Q: A phenylalanine on a loop lies amid the binding site of this target, a Zn-dependent hydrolase of the metallo-beta-lactamase superfamily.

The target sequence is: MKIRWYGHACFLFTNSEGKKILTDPFDSSVGYPLPDVEPNIVTVSHEHFDHNAVHLLKGNPILVQGEGETQINSVKIKGLNTFHDEERGKKRGTNTIYLIETDGIKILHLGDLGHILTDEYKEKIGEVNILCIPVGGTFTIDANGAVKVVELLKPNVVIPMHYKTPHLKFDLAKVEDFINKVNYPVKKFEEKEIEINKDTLPPSTEVWILSY

The starting minibinder, 63 residues long, is: SIERQIRELRREFAVYFEEFARLLADARKKGGRLTPREEDRLFRVYDRLNEIHKQIRALAALR

The two are predicted to dock like this:
Amino acid sequence: MKIRWYGHACFLFTNSEGKKILTDPFDSSVGYPLPDVEPNIVTVSHEHFDHNAVHLLKGNPILVQGEGETQINSVKIKGLNTFHDEERGKKRGTNTIYLIETDGIKILHLGDLGHILTDEYKEKIGEVNILCIPVGGTFTIDANGAVKVVELLKPNVVIPMHYKTPHLKFDLAKVEDFINKVNYPVKKFEEKEIEINKDTLPPSTEVWILSY
Amino acid sequence: SIERQIRELRREFAVYFEEFARLLADARKKGGRLTPREEDRLFRVYDRLNEIHKQIRALAALR
């Protein structure tokens, strides 16, 4: 399986059969170059300008949005509703997290999760190999909240997202706020696209900082 | 025309986005803490951005 981060919460997962799953596409206001890709499947965690720019994508991707289970060929996607705030959605509404299973790898994308996860969520989620987790604060959990979620889920790989970079046109917390709070090995990748297989997953939690 | 309406909405979006970015930059200078009044303004601006974006998407679907 191949992984590419386009910035913010937008990832491309390409499975061994060439199926392309794109998460939370942003519009041009966010600051990163728009993804130049024709995905097969698009997931959307919630209806905000920085996460739902499906109309800018080429082709006719299958849109997966909301709670429930969907299987498209060898790709299984389970959506679980959470909240974009700590007030059960009263301020920011609902945020759907997605467990994406393909190539024997279980990827959990948290979108703009606004609260820490409970043991009830852990039971519904199950095993997580790759965790894409917001660390930018303000509209999402911050670095402290992210550490708690990582410690609950204990994934093989943690990929921070939704944080301040030179390309982002608004301020959020920097990824260093999260890195400085974790006790796991941290690896930084210069390549924009990385390859991972079930058999090459680290045996215990590592933090991977992707390039965009 | 649809294109004119989209251009006007994008202009309005740019105005609110500048305020949104400024409010976040000011908050970062203060360690990321917002007063209740500042938080209320930030989220009202953010809600307006999302409403404008929704309108642009609806018009784009008509093209």

How do they meet?

A: That residue is the target's Phe49, and both binder helices lie against it. They also cover the target's Phe139 and Phe170, with polar residues around the edges. All structures and binding changes here are computer predictions, not laboratory measurements.

Q: What happens in the first trial, with F20Q+F43V in the binder?

A: Predicted binding is far weaker, and the starting design remains the current lead. Phe20 on helix 1 rests against the target's Phe139 and Phe170, while Phe43 on helix 2 meets its Arg92 and Phe139. The variant cannot be placed reliably. Polar glutamine and small valine probably cover this aromatic patch poorly, though their effects cannot be separated.

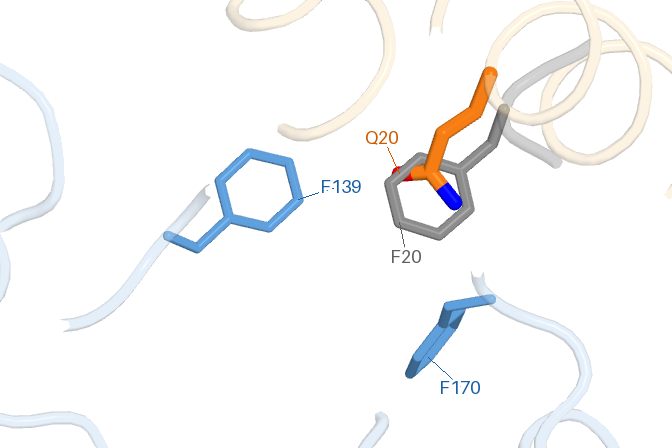
F20Q beside target Phe139 and Phe170, with the old side chain gray, the new one orange and target residues blue. These views use one predicted model apiece and draw its polar contacts as dashes; some don't hold up in repeat predictions, and the text doesn't count them.

Q: And F17I, on helix 1?

A: It is predicted to weaken binding, so Phe17 stays. Its ring touches the target's Ser29, Phe49, Lys169 and Phe170, whereas isoleucine misses Lys169. Both side chains are hydrophobic, which suggests that reach and shape matter too.

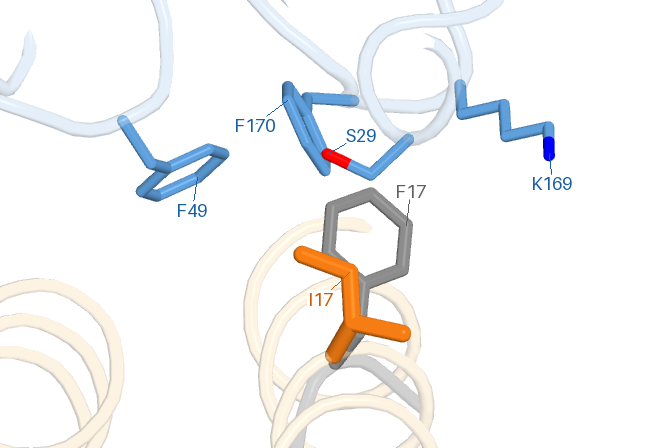
F17I with target Ser29, Phe49, Lys169 and Phe170.

Q: What about A25Y+A60Y, a tyrosine on each helix?

A: The modelled interface improves, and this becomes the current lead. On helix 2, Ala60 only grazes the target's His55, while Tyr60 lies against both His55 and Leu56. Position 25 just brushes the target's Asp171 either way. The added coverage at 60 is a plausible explanation, but this trial does not isolate it.

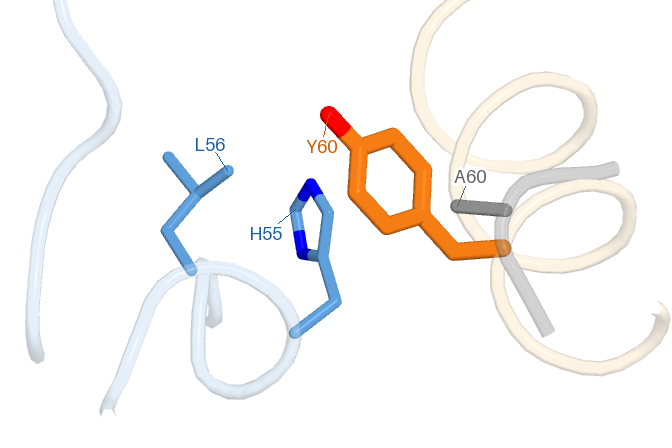
A60Y with target His55 and Leu56.

Q: How does R57I on helix 2 fare?

A: Predicted binding is about the same, and the current lead keeps Arg57. Arginine contacts the target's Asn52 and His55; isoleucine retains only His55. Elsewhere, binder Leu24 reaches target Asp171 and binder Tyr46 gains a hydrogen bond to target Asp50, perhaps offsetting the loss.

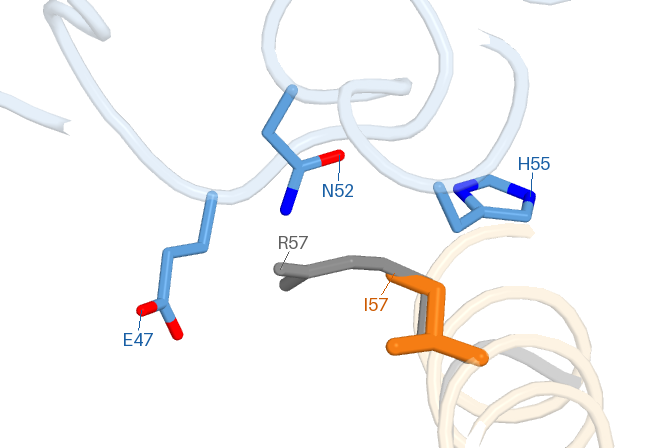
R57I with target Glu47, Asn52 and His55.

Q: What does F13Y+Y46Q do?

A: This variant is expected to be a weaker binder and is set aside. On helix 2, Tyr46 hydrogen-bonds to the target's His48 and nestles among His48, Phe49 and Phe139. Glutamine keeps only Phe139 and bonds to target Arg92 instead. On helix 1, Tyr13 preserves phenylalanine's contacts with target Ser29 and Phe49 and adds hydrogen bonds to Asp27 and Ser29. Those new bonds may not repay the loss of the ring at 46.

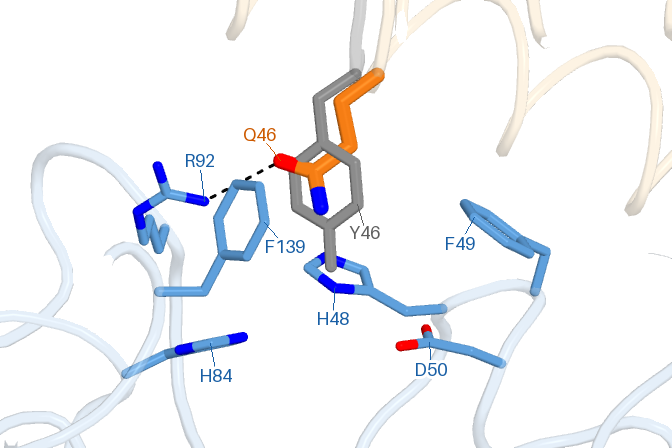
Y46Q with target His48, Phe49, Arg92 and Phe139.

Q: And R28S+H53W?

A: Predicted binding is stronger, and both substitutions enter the current lead. On helix 2, Trp53 keeps histidine's contact with target Phe49 and its hydrogen bond to Asn52, while spreading onto the target's Asp27, Ala53 and His55. The larger ring system seems well suited, offering more surface while still carrying an NH donor. Binder Arg10 also gains a salt bridge to target Asp27. On helix 1, Ser28 retains target Asp171 but gives up arginine's reach to Leu172 and Ala173, so its share is unclear.

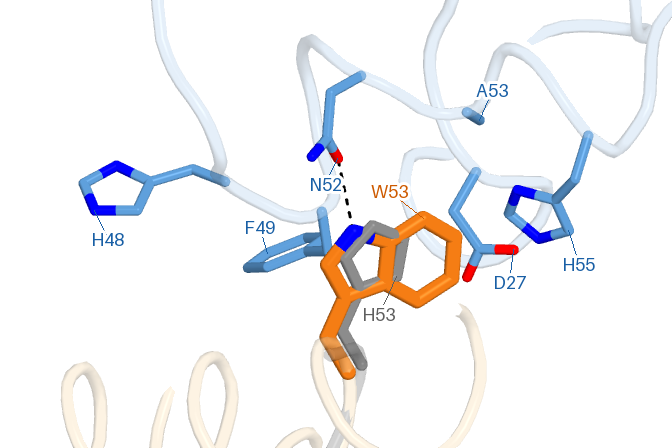
H53W with target Asp27, Phe49, Asn52, Ala53 and His55.

Q: What comes of R10K+F17Y, both on helix 1?

A: The modelled interface deteriorates sharply, and neither is kept. Lys10 preserves the positive charge but loses the salt bridge to target Asp27 and finds no lasting partner. Tyr17 gains a hydrogen bond to the backbone of target Ser29 but loses Phe170. Either loss could contribute.

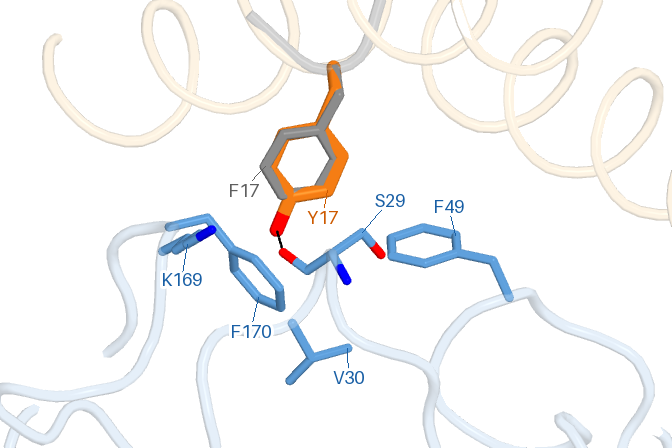
F17Y with target Ser29, Phe49, Lys169 and Phe170.

Q: How about the helix 2 neighbours, L49F+N50L?

A: The pair is predicted to weaken binding greatly and is dropped. In the current lead, binder Leu49 leans on target Phe49, while binder Asn50 touches target His48 and hydrogen-bonds to the Phe49 backbone. The variant has no dependable bound arrangement to inspect. A leucine side chain cannot make that bond, however, and the bulkier phenylalanine may crowd the loop.

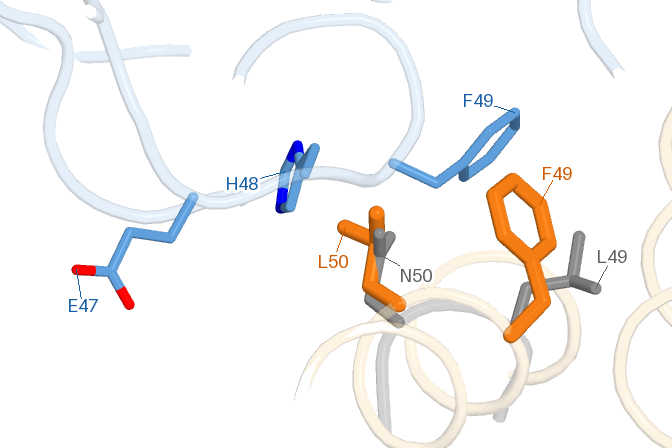
L49F+N50L laid onto the earlier design's pose, with target Glu47, His48 and Phe49.

Q: What does Y46V do alone?

A: Predicted binding is far weaker, so Tyr46 stays. The variant's position on the target is uncertain. Valine lacks both the hydroxyl that can bond to target His48 and the ring that spans Phe49 and Phe139. As a lone substitution, it ties the decline directly to position 46.

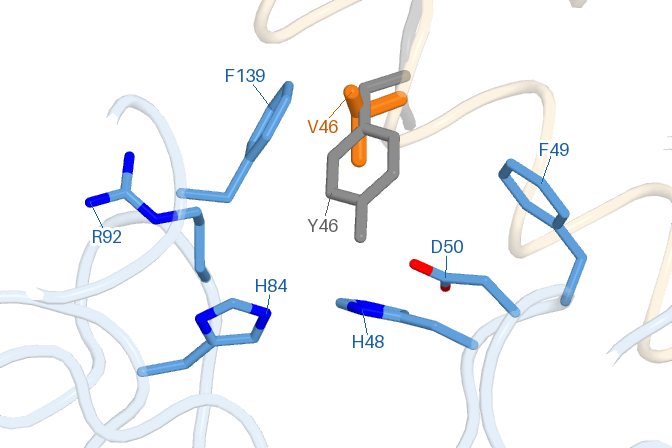
Y46V laid onto the earlier design's pose, with target His48, Phe49 and Phe139.

Q: And W53M+Y60Q?

A: This is expected to be a much weaker binder, and the current lead stands. Of tryptophan's contacts, Met53 keeps only target Phe49, and Gln60 lacks tyrosine's steady hold on target His55. Binder Arg10 loses its salt bridge too, although binder Tyr46 gains a hydrogen bond to target Asp50. Flexible chains appear to be poor replacements for broad rings here.

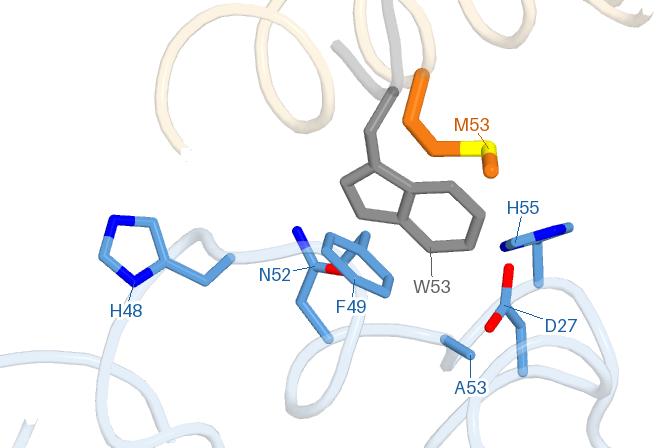
W53M with target Asp27, Phe49, Asn52, Ala53 and His55.

Q: What about G32F, in the loop between the binder's helices?

A: It is predicted to strengthen binding and joins the current lead. Glycine makes no consistent contact, whereas Phe32 lies across the target's Asp171, Leu172 and Ala173, the stretch that Arg28 covers in the starting design. Binder Trp53 also picks up target His48. The new ring probably helps by extending the interface into the binder's loop.

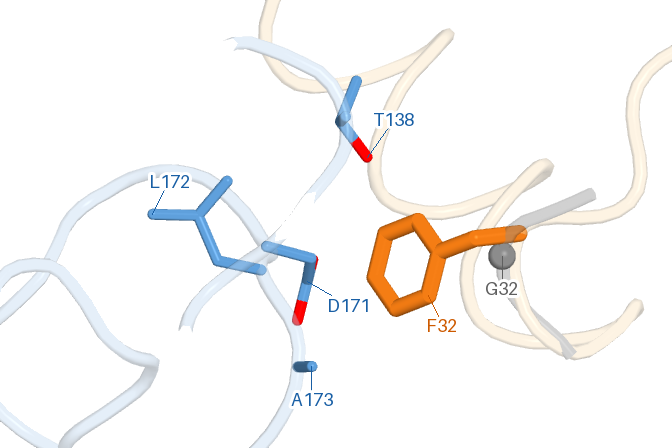
G32F with target Thr138, Asp171, Leu172 and Ala173.

Q: How does A21L+W53L compare?

A: The modelled interface deteriorates severely, so neither carries forward. On helix 1, Leu21 settles against the target's Lys169 and Phe170, which alanine only skims. Leu53, however, keeps just target Phe49. The binder also loses the Arg10 salt bridge, Phe13's contact with target Phe49 and Phe17's with target Phe170. The resemblance to Met53 points toward the missing tryptophan, though Leu21 may contribute.

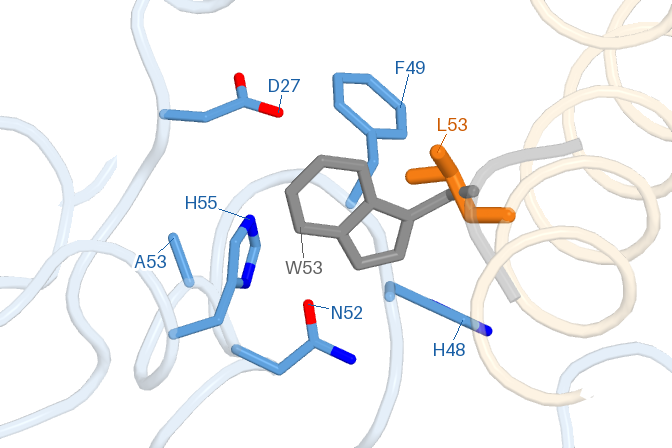
W53L with target Asp27, His48, Phe49, Asn52, Ala53 and His55.

Q: And Y25A+S28A on helix 1?

A: Predicted binding is essentially unchanged, and the current lead retains Tyr25 and Ser28. Position 25 still hardly reaches target Asp171, and position 28 still touches it. Neither side chain seems important, which supports Tyr60 as the useful half of the earlier tyrosine pair.

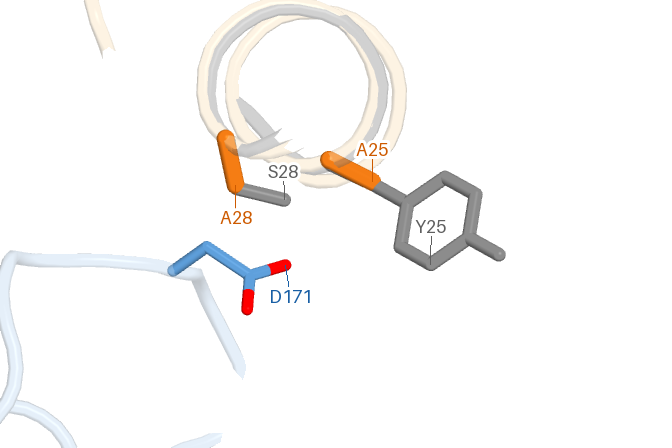
Y25A+S28A with target Asp171.

Q: What follows from L24N+Y46L?

A: A far weaker binder is expected, and the pair is discarded. On helix 1, Leu24 contacts the target's Phe139, Phe170 and Asp171; asparagine leaves both rings and hydrogen-bonds to the Asp171 backbone. Leu46 keeps target Phe139 but loses His48 and Phe49. Binder Phe32 also trades target Asp171 and Leu172 for Thr138. Again, new polar bonds seem unable to replace coverage of the aromatic patch.

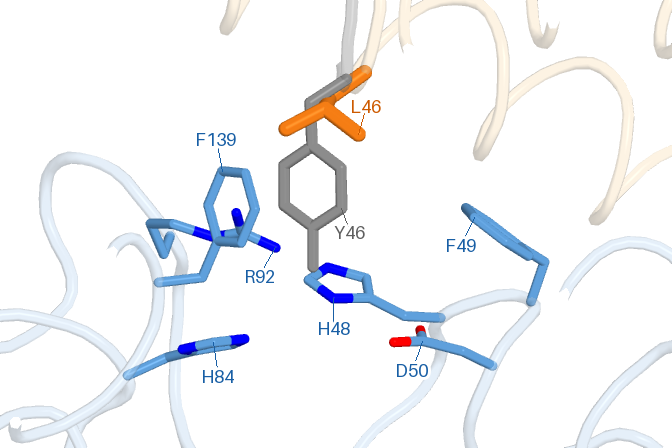
Y46L with target His48, Phe49 and Phe139.

Q: What about F17Y+S28L?

A: Predicted binding is weaker, leaving the current lead in place. Leu28 touches target Asp171 as serine does. Tyr17 again exchanges target Phe170 for a bond to the Ser29 backbone, and binder Trp53 loses target His48. Both trials containing Tyr17 decline, suggesting that its hydroxyl shifts the ring unfavorably, though neither tests it alone.

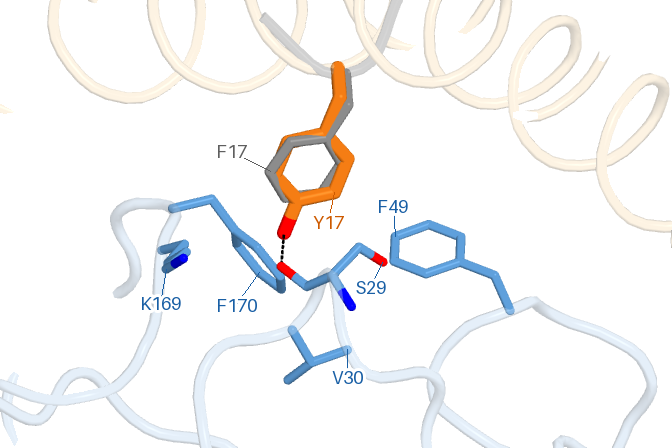
F17Y with target Ser29, Val30, Phe49, Lys169 and Phe170.

Q: And Y46V+W53L?

A: Together they are predicted to weaken binding drastically, and neither is adopted. No trustworthy placement emerges. The binder gives up rings that contact the target's His48 and Phe49, along with their hydrogen bonds to His48 and Asn52. Y46V alone already causes a large decline, so this says little about Leu53.

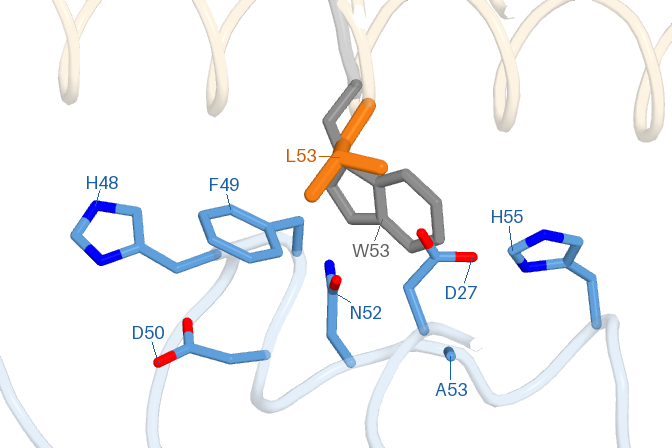
W53L laid onto the earlier design's pose, with target Asp27, His48, Phe49, Asn52 and His55.

Q: Which design ranks highest overall?

A: The one carrying A25Y+R28S+G32F+H53W+A60Y. It is expected to be a much stronger binder than the start, and its interface is modelled with confidence.

Its sequence is: SIERQIRELRREFAVYFEEFARLLYDASKKGFRLTPREEDRLFRVYDRLNEIWKQIRALYALR

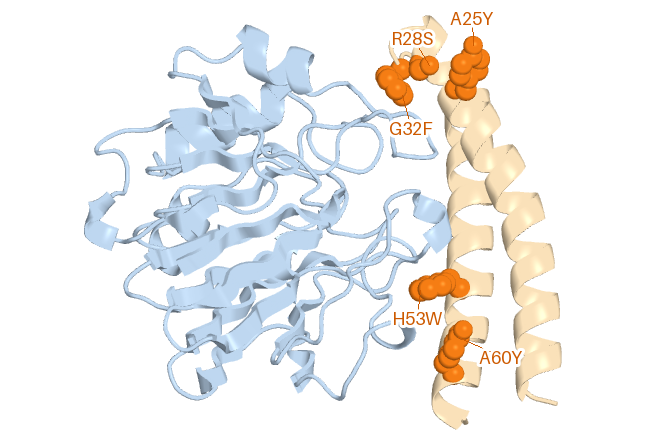
The whole final complex, with the target pale blue, the binder pale orange and side chains that differ from the start as orange spheres.

Q: What does this target want from a binder?

A: The predictions favor broad hydrophobic coverage of the target's Phe49, Phe139 and Phe170, with rings that also hydrogen-bond at the edges. Single substitutions give the clearest support to binder Phe17, Tyr46 and Phe32: a plain ring reaching from target Phe49 to Lys169, a hydroxyl-bearing ring at target His48, and a ring over target Asp171 to Ala173.

Paired substitutions point to binder Trp53 beside target Asn52, Tyr60 against target His55 and Arg10 opposite target Asp27. With the same caution, they favor keeping the binder's hydrophobic Phe20, Leu24, Phe43 and Leu49, plus Asn50 for its bond to the target backbone. Binder positions 25, 28 and 57 appear more tolerant.

The predictions argue against aliphatic replacements at binder positions 46 and 53, isoleucine or tyrosine at 17, and giving up contact with the target's aromatic rings in exchange for a hydrogen bond.